Biochemist: The target is pyrimidine dimer DNA glycosylase: MRMWNVDPKLMCRKHLLGEHVEMHMFAGTLAKGISIKGYVDGGLVEVENIRRRHDQLAAEMKARGFKHASPLREDCPLFCEGHVDSEANMIELARRCPECAEIIRKSGRSQ

The starting antibody Fv, numbered sequentially along each chain, is: VH: QITLKESGPTLVKPTQTLTLTCTVSGFDLTFYDVHWIRQPPGKALEWLGVIQDDGVKVYNAAFMSRLTITKDNSKNQVVLTMNNMDPVDTATYYCARLPDHYSDDDYWGQGTLVTVSS VL: DIQMTQSPSSLSASVGDRVTITCKASQDILYLLAWYQQKPGKAPKLLIYDADSRYTGVPDRFSGSGYGTDFTFTISSLQPEDIATYFCQQYFSPSVTFGQGTKLEIK

Predicted starting complex, target first:
């Protein structure tokens, strides 16, 4: 589970959909009172920004005509915890995903 | 071409430790999760656990006390260790990539039948 | 853990029949459900991913639907080669679970 926190327009279909699911998973885990400390300590989530990130991803999914942009549950606690390095994540996303890498290259953000 | 292949003993005595090796080709273990699944003869699939791209392990709670999954990224190997084998553990064991949040594909090994008997 | 309850456990139908199999999740899994076909002595083969998307090379007679907790797999016109066991699998959680399976036989 992780928050990429990369501009949704730079993400391929599967990474866009995948991170949207990850926001649902974080929210569900928090609503059950299960700890996500490992993800916070690992720089994989900004807890206060889970809803904002979900909504950004859902908006891009709708703009692309994708289905499955369901609303995030409202009963999860959101604390001011964690930091995600979006620039490091963009580099990692391009390294592991050729599709994302091509989108990023065409946008001029790979510099 | 993406492949996974299970190797190890096919006969194990009760109480012994089973060690199976999954050798992968055509993909990078630092980018993809590898799962272990078993199927007792004539029965449903049982998920055993996963070792994730970053090395995090998740185990089925029913097997957690006697199950270890490790990997060596440089050797393209994922290793299953299961302690205290019992005749009820007789099954075909698979290593696989499964659909997940970031992948729509599946890739299964051919499976290896492990028989646990005296 | 997320329980997957599959029904029916076995099914007998004629060639040309419409066949329907259901899976129910113990919690909301969005669309993160796969359907597999397994023939005796073989590994499972993915047919449907993300609840409703056909995997590459899968015939049009296979389809899936559902969202949340209730999912349906359909064979629109049963063929002789469709004799197999069919499984659902959730992948919302890192802790994967499979349905119990549906053994499909032809009358």
């Amino acid at each position: 589970m992780r928050m990429w926190n990369v501009d949704p327009k730079l993400m391929c279909r599967k990474h866009l959909l995948g991170e949207h699911v990850e926001m649902h998973m974080f929210a569900g885990t928090l609503a059950k009172g299960i700890s996500i400390k490992g993800y916070v300590d690992g720089g994989l989530v900004e807890v206060e920004n889970i809803r904002r990130r979900h909504d950004q991803l859902a908006a891009e999914m709708k703009a692309r005509g994708f289905k499955h942009a369901s609303p995030l549950r409202e009963d999860c606690p959101l604390f001011c915890e964690g930091h995600v390095d979006s620039e490091a994540n963009m580099i990692e996303l391009a390294r592991r995903c050729p599709e994302c890498a091509e989108i990023i290259r065409k946008s001029g953000r790979s510099q | 071409q993406i492949t996974l292949k299970e190797s190890g003993p096919t006969l194990v005595k009760p109480t012994q430790t089973l060690t199976l090796t999954c050798t992968v080709s055509g993909f990078d273990l630092t980018f993809y999760d590898v799962h272990w699944i078993r199927q007792p003869p004539g029965k449903a699939l049982e998920w055993l656990g996963v070792i994730q791209d970053d090395g995090v392990k998740v185990y089925n709670a029913a097997f957690m006390s006697r199950l270890t999954i490790t990997k060596d990224n440089s050797k393209n190997q994922v290793v299953l260790t299961m302690n205290n084998m019992d005749p009820v553990d007789t099954a075909t064991y698979y290593c696989a990539r499964l659909p997940d949040h970031y992948s729509d594909d599946d890739y299964w090994g051919q499976g290896t039948l492990v028989t646990v008997s005296s | 853990d997320i329980q997957m309850t599959q029904s029916p456990s076995s099914l007998s139908a004629s060639v040309g029949d419409r066949v329907t199999i259901t899976c129910k999740a113990s919690q909301d899994i969005l669309y993160l459900l796969a359907w597999y076909q397994q023939k005796p002595g073989k590994a499972p083969k993915l047919l449907i991913y993300d609840a409703d998307s056909r995997y590459t090379g899968v015939p049009d007679r296979f389809s899936g639907s559902g969202y949340g907790t209730d999912f349906t797999f359909t064979i629109s016109s049963l063929q002789p080669e469709d004799i197999a066991t069919y499984f659902c699998q959730q992948y919302f959680s890192p802790s994967v679970t499979f349905g119990q399976g549906t053994k499909l036989e032809i009358k």

All structures and binding changes here are computational predictions, unconfirmed by measurement.

How would you characterise the outcome of heavy-chain Gln52Glu?

Structural biologist: Predicted binding is essentially unchanged. This CDR-H2 glutamine has no steady contact with the target, whereas glutamate hydrogen-bonds to the backbone of target Met1 and to Tyr39, which it also rests against. Other contacts shift too, and heavy-chain Asp104 loses its salt bridge to target Arg13, so gains and losses may cancel. The starting sequence remains the working design.

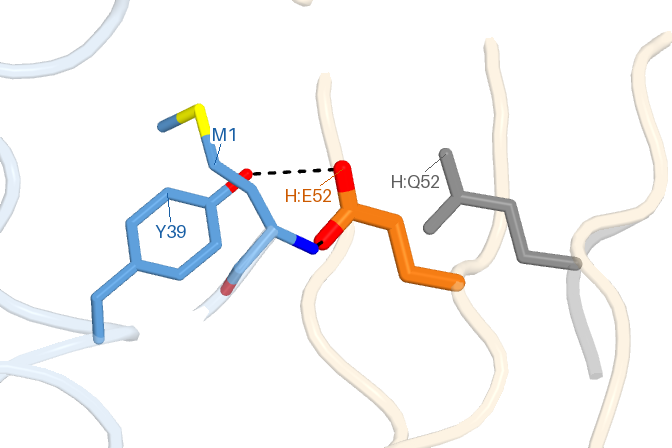
Heavy-chain Gln52Glu, with the old side chain gray, the new one orange, and target Met1 and Tyr39 blue. Each close-up shows one of several predicted models, with close polar atoms joined by dashes; the discussion ignores those that don't recur across predictions.

Biochemist: Up, down or flat: how does heavy-chain Tyr102Asn affect binding?

Structural biologist: Sharply down, in the prediction. This CDR-H3 tyrosine hydrogen-bonds to target Trp4 and Glu22 and packs against both, as well as His15 and Gly18. Asparagine is polar but probably too short to span that site. The mutant cannot be placed reliably on the target, so its contacts are unknown.

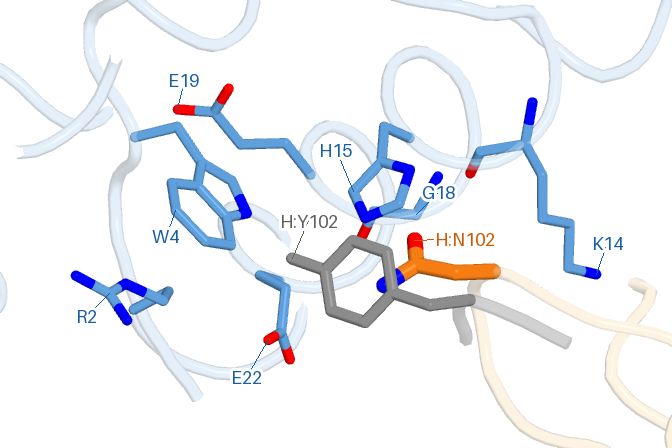
Heavy-chain Tyr102Asn, overlaid on the working design's pose near target Trp4, His15, Gly18 and Glu22.

Biochemist: If we introduced heavy-chain Tyr102Asp, should we expect an improvement?

Structural biologist: No, expect a large decline. The antibody is modelled in a different pose, where the aspartate touches and hydrogen-bonds to target Ser70. Losing the ring and bringing a negative charge near target Glu22 plausibly makes the original site unfavorable.

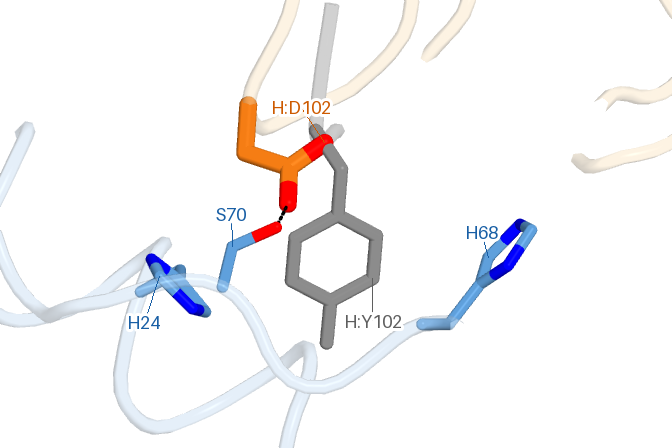
Heavy-chain Tyr102Asp, with the earlier binder overlaid on the mutant's pose near target His24, His68 and Ser70.

Biochemist: What's the likely effect of light-chain Phe92Leu?

Structural biologist: No real change in predicted binding. The CDR-L3 phenylalanine lies against Val21, His24 and Met25 on a target helix, while leucine keeps only Met25. A smaller hydrophobic side chain seems adequate here, but offers no advantage, so phenylalanine stays.

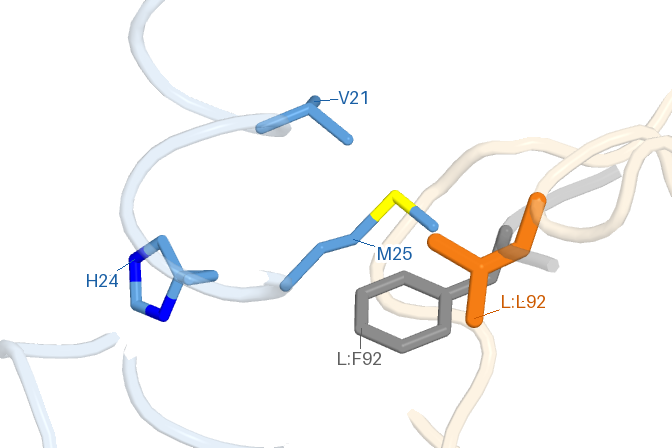
Light-chain Phe92Leu beside target Val21, His24 and Met25.

Biochemist: Should light-chain Tyr31Phe go into affinity maturation?

Structural biologist: It's optional, as computed binding seems unaffected. In CDR-L1, tyrosine contacts target Val21 and His68, and phenylalanine contacts Val21 and Leu17. Either ring covers the valine, which suggests the hydroxyl adds little. The working design keeps tyrosine.

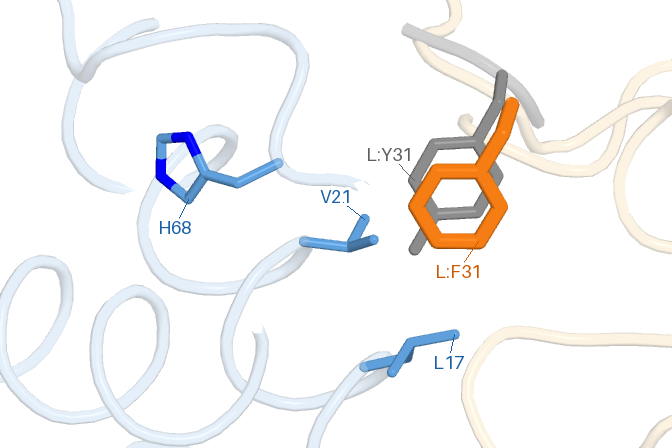
Light-chain Tyr31Phe with target Leu17, Val21 and His68.

Biochemist: Rank heavy-chain Tyr102Leu against the working design: which binds more strongly?

Structural biologist: The working design, by a wide predicted margin. Leucine only grazes target Lys14 and Gly18, giving up tyrosine's hydrogen bonds and broad packing. Its neighbors suffer too: heavy-chain His101 loses target Met25, and heavy-chain Asp104 loses its salt bridge to Arg13 and its packing against Lys14. Hydrophobic character alone appears insufficient at this position.

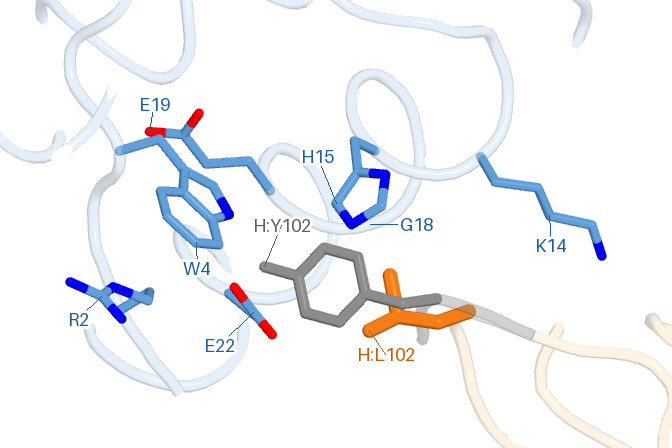
Heavy-chain Tyr102Leu among target Trp4, Lys14, Gly18 and Glu22.

Biochemist: Characterise the outcome of heavy-chain His101Tyr.

Structural biologist: Predicted binding is severely impaired. This CDR-H3 histidine sits against target Val21 and Met25 and hydrogen-bonds to Glu22. Tyrosine is longer and carries its polar group farther out, so it may not fit while keeping that bond. That is an inference, because the mutant has no trustworthy pose.

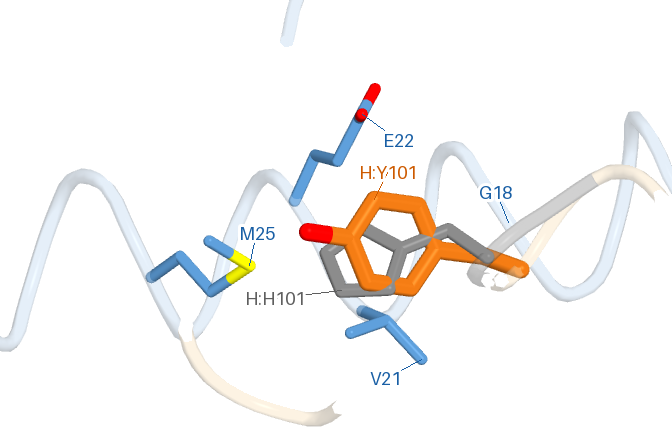
Heavy-chain His101Tyr with target Gly18, Val21, Glu22 and Met25.

Biochemist: And heavy-chain His101Trp: up, down or flat?

Structural biologist: Far down, as computed. Again no dependable arrangement emerges to compare with histidine's contacts. Tryptophan also has a ring NH that can donate a hydrogen bond, but it is much bulkier. Together, the two substitutions suggest a site that suits a compact polar ring.

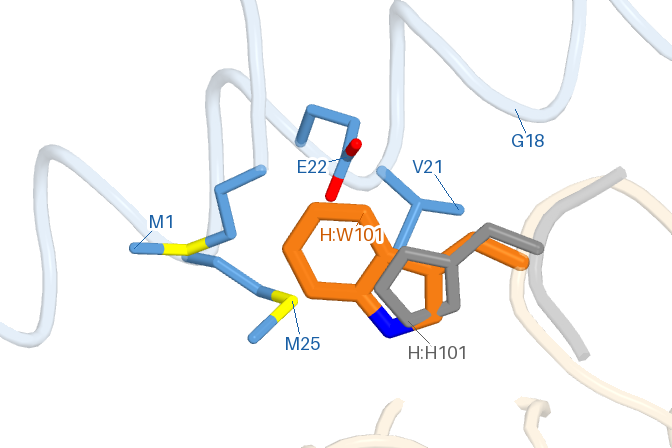
Heavy-chain His101Trp, overlaid on the working design's pose near target Met1, Val21, Glu22 and Met25.

Biochemist: Should we expect light-chain Leu30Arg to improve the binder?

Structural biologist: No, expect a steep decline. The CDR-L1 leucine rests on target Val21 and His24. Arginine would bring a charge to that largely nonpolar contact, where shedding water is probably costly. The mutant's placement is too uncertain to confirm this.

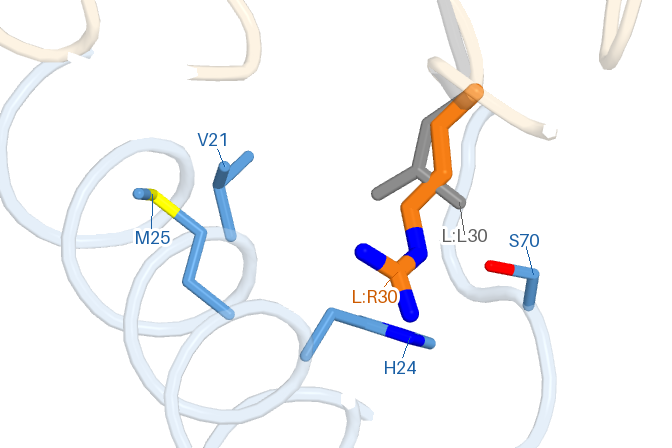
Light-chain Leu30Arg, overlaid on the working design's pose near target Val21, His24, Met25 and Ser70.

Biochemist: What is heavy-chain Ser103Ile likely to do?

Structural biologist: A loss in binding is predicted. At this CDR-H3 position, serine and isoleucine both merely brush target Lys14. Neighboring heavy-chain Asp104 loses its salt bridge to target Arg13, but that also happens with heavy-chain Gln52Glu at no net cost, so the contacts don't fully explain the result. Serine stays.

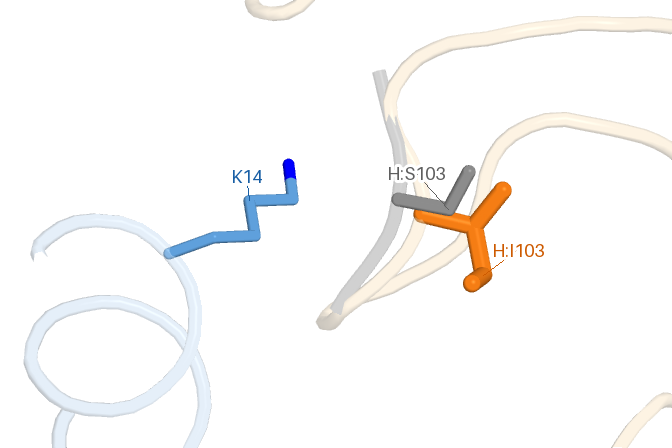
Heavy-chain Ser103Ile next to target Lys14.

Biochemist: Does light-chain Leu30Met belong in affinity maturation?

Structural biologist: Yes, it is predicted to boost binding, and this mutant becomes the working design. Methionine contacts target Val21 and His24 just as leucine does, while light-chain Asp50 loses a salt bridge to target Arg13. Those contacts don't account for the gain. Perhaps a flexible side chain that is uncharged, unlike arginine, settles more comfortably against the helix.

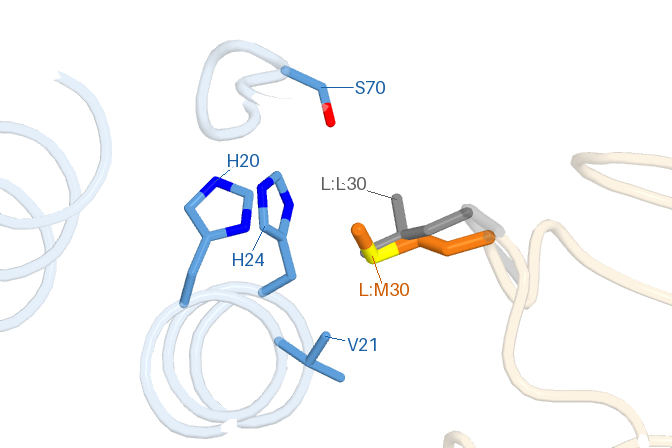
Light-chain Leu30Met with target His20, Val21, His24 and Ser70.

Biochemist: Which binds more strongly, the heavy-chain Tyr102Phe mutant or this working design?

Structural biologist: The working design is predicted to be stronger, so tyrosine stays. Phenylalanine preserves the packing against target Trp4, His15, Gly18, Glu19 and Glu22 and adds Arg2, and the backbone of heavy-chain Asp100 gains a hydrogen bond to target Lys14. But the hydrogen bonds to Trp4 and Glu22 disappear with the hydroxyl. The decline is milder than with asparagine, aspartate or leucine, suggesting that ring and hydroxyl both contribute.

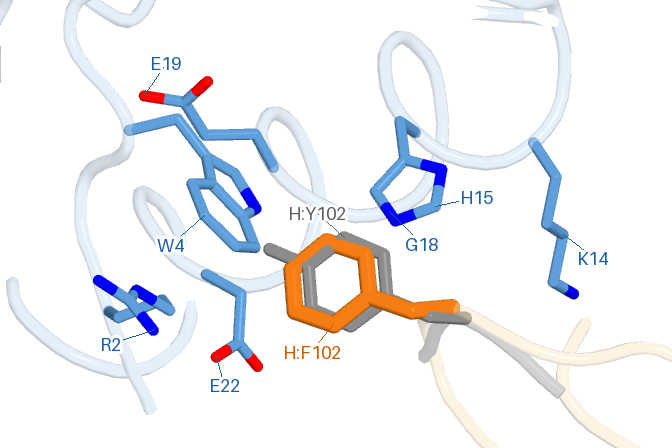
Heavy-chain Tyr102Phe among target Arg2, Trp4, His15, Gly18, Glu19 and Glu22.

Biochemist: How would you describe the outcome of light-chain Pro94Tyr?

Structural biologist: Modelled binding is about the same. In the working design, this CDR-L3 proline touches target Met1 and Met25. Tyrosine keeps Met1 and hydrogen-bonds to its backbone and to target Glu22, but gives up Met25. The new bonds may only repay the lost packing and the cost of taking polar groups out of water. Proline is retained.

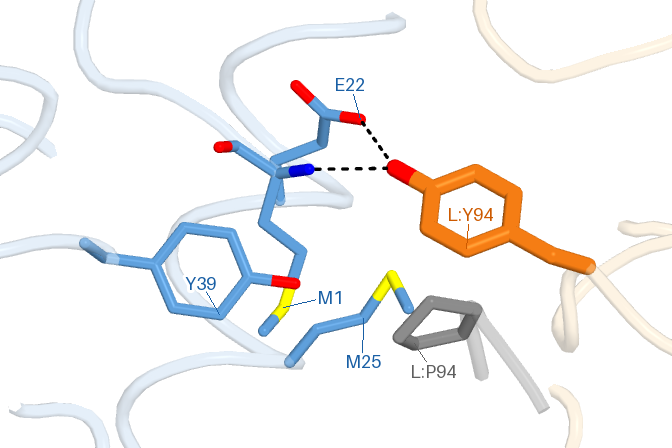
Light-chain Pro94Tyr with target Met1, Glu22, Met25 and Tyr39.

Biochemist: Does light-chain Leu32Val send binding up, down or leave it flat?

Structural biologist: Up, by prediction, so it joins the working design. Both side chains contact target Val21 from CDR-L1, and the one new contact lies elsewhere, between heavy-chain Gln52 and target Tyr39. The shorter valine may let the antibody seat itself a little differently while preserving the hydrophobic contact.

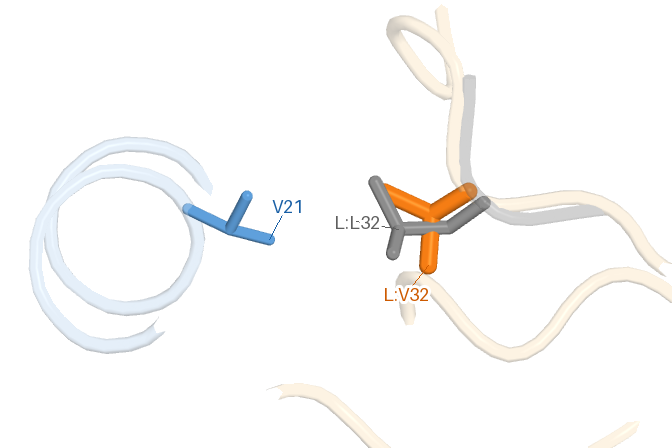
Light-chain Leu32Val beside target Val21.

Biochemist: If we introduced light-chain Phe92Tyr, would the binder improve?

Structural biologist: No, expect a decline. Tyrosine keeps target Val21 and Met25 but loses His24. Leucine loses His24 too without penalty, so the likelier difficulty is accommodating the added hydroxyl. Elsewhere, heavy-chain Thr30 loses its backbone hydrogen bond to target Arg96, and heavy-chain Gln52 loses target Tyr39. Gains such as a salt bridge from light-chain Asp52 to target Lys67 apparently don't compensate, and phenylalanine stays.

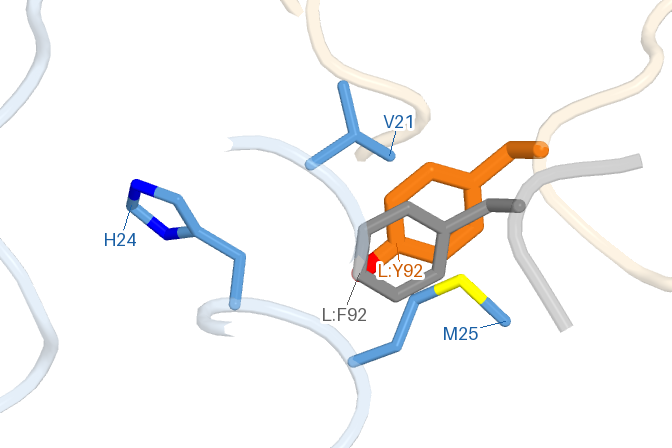
Light-chain Phe92Tyr with target Val21, His24 and Met25.

Biochemist: Which design comes out best overall?

Structural biologist: The one carrying light-chain Leu30Met and Leu32Val. It is predicted to bind far better than the start, and its interface is modelled with confidence.

Its sequence is: VH: QITLKESGPTLVKPTQTLTLTCTVSGFDLTFYDVHWIRQPPGKALEWLGVIQDDGVKVYNAAFMSRLTITKDNSKNQVVLTMNNMDPVDTATYYCARLPDHYSDDDYWGQGTLVTVSS VL: DIQMTQSPSSLSASVGDRVTITCKASQDIMYVLAWYQQKPGKAPKLLIYDADSRYTGVPDRFSGSGYGTDFTFTISSLQPEDIATYFCQQYFSPSVTFGQGTKLEIK

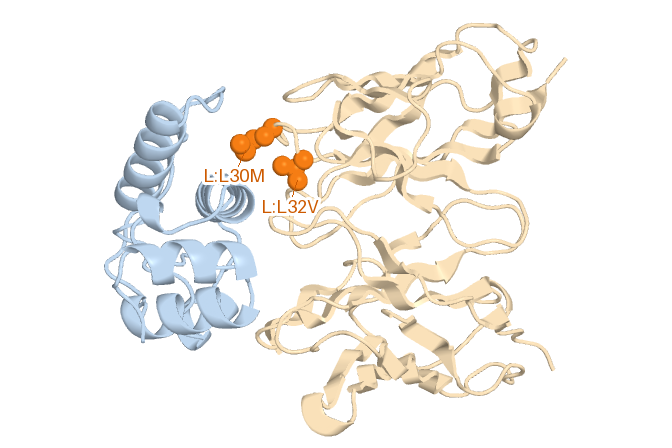
The final complex, with the target pale blue, the binder pale orange, and light-chain Met30 and Val32 as orange spheres.

Biochemist: So what does this target want from a binder?

Structural biologist: The predictions favor a close fit along the target helix that runs from Lys14 to Met25. Heavy-chain His101 and Tyr102 both hydrogen-bond to its Glu22. The first appears to need a compact polar ring, and the second an aromatic ring with a hydroxyl that also reaches target Trp4.

Around target Val21, they favor hydrophobic light-chain side chains: methionine at 30, either tyrosine or phenylalanine at 31, the small valine at 32, and phenylalanine or leucine at 92. Acidic residues complete the modelled interface, with heavy-chain Asp104 and light-chain Asp50 pairing with target Lys14, and heavy-chain Asp53 with target Arg96, though no substitution tests them directly.

The predictions argue against larger rings at heavy-chain 101, losing the ring or hydroxyl at heavy-chain 102, isoleucine at heavy-chain 103, arginine at light-chain 30 and tyrosine at light-chain 92. Extra hydrogen bonds from heavy-chain 52 or light-chain 94 bring no clear benefit. The predicted gains come from modest changes in the shape of hydrophobic side chains that already touch the helix.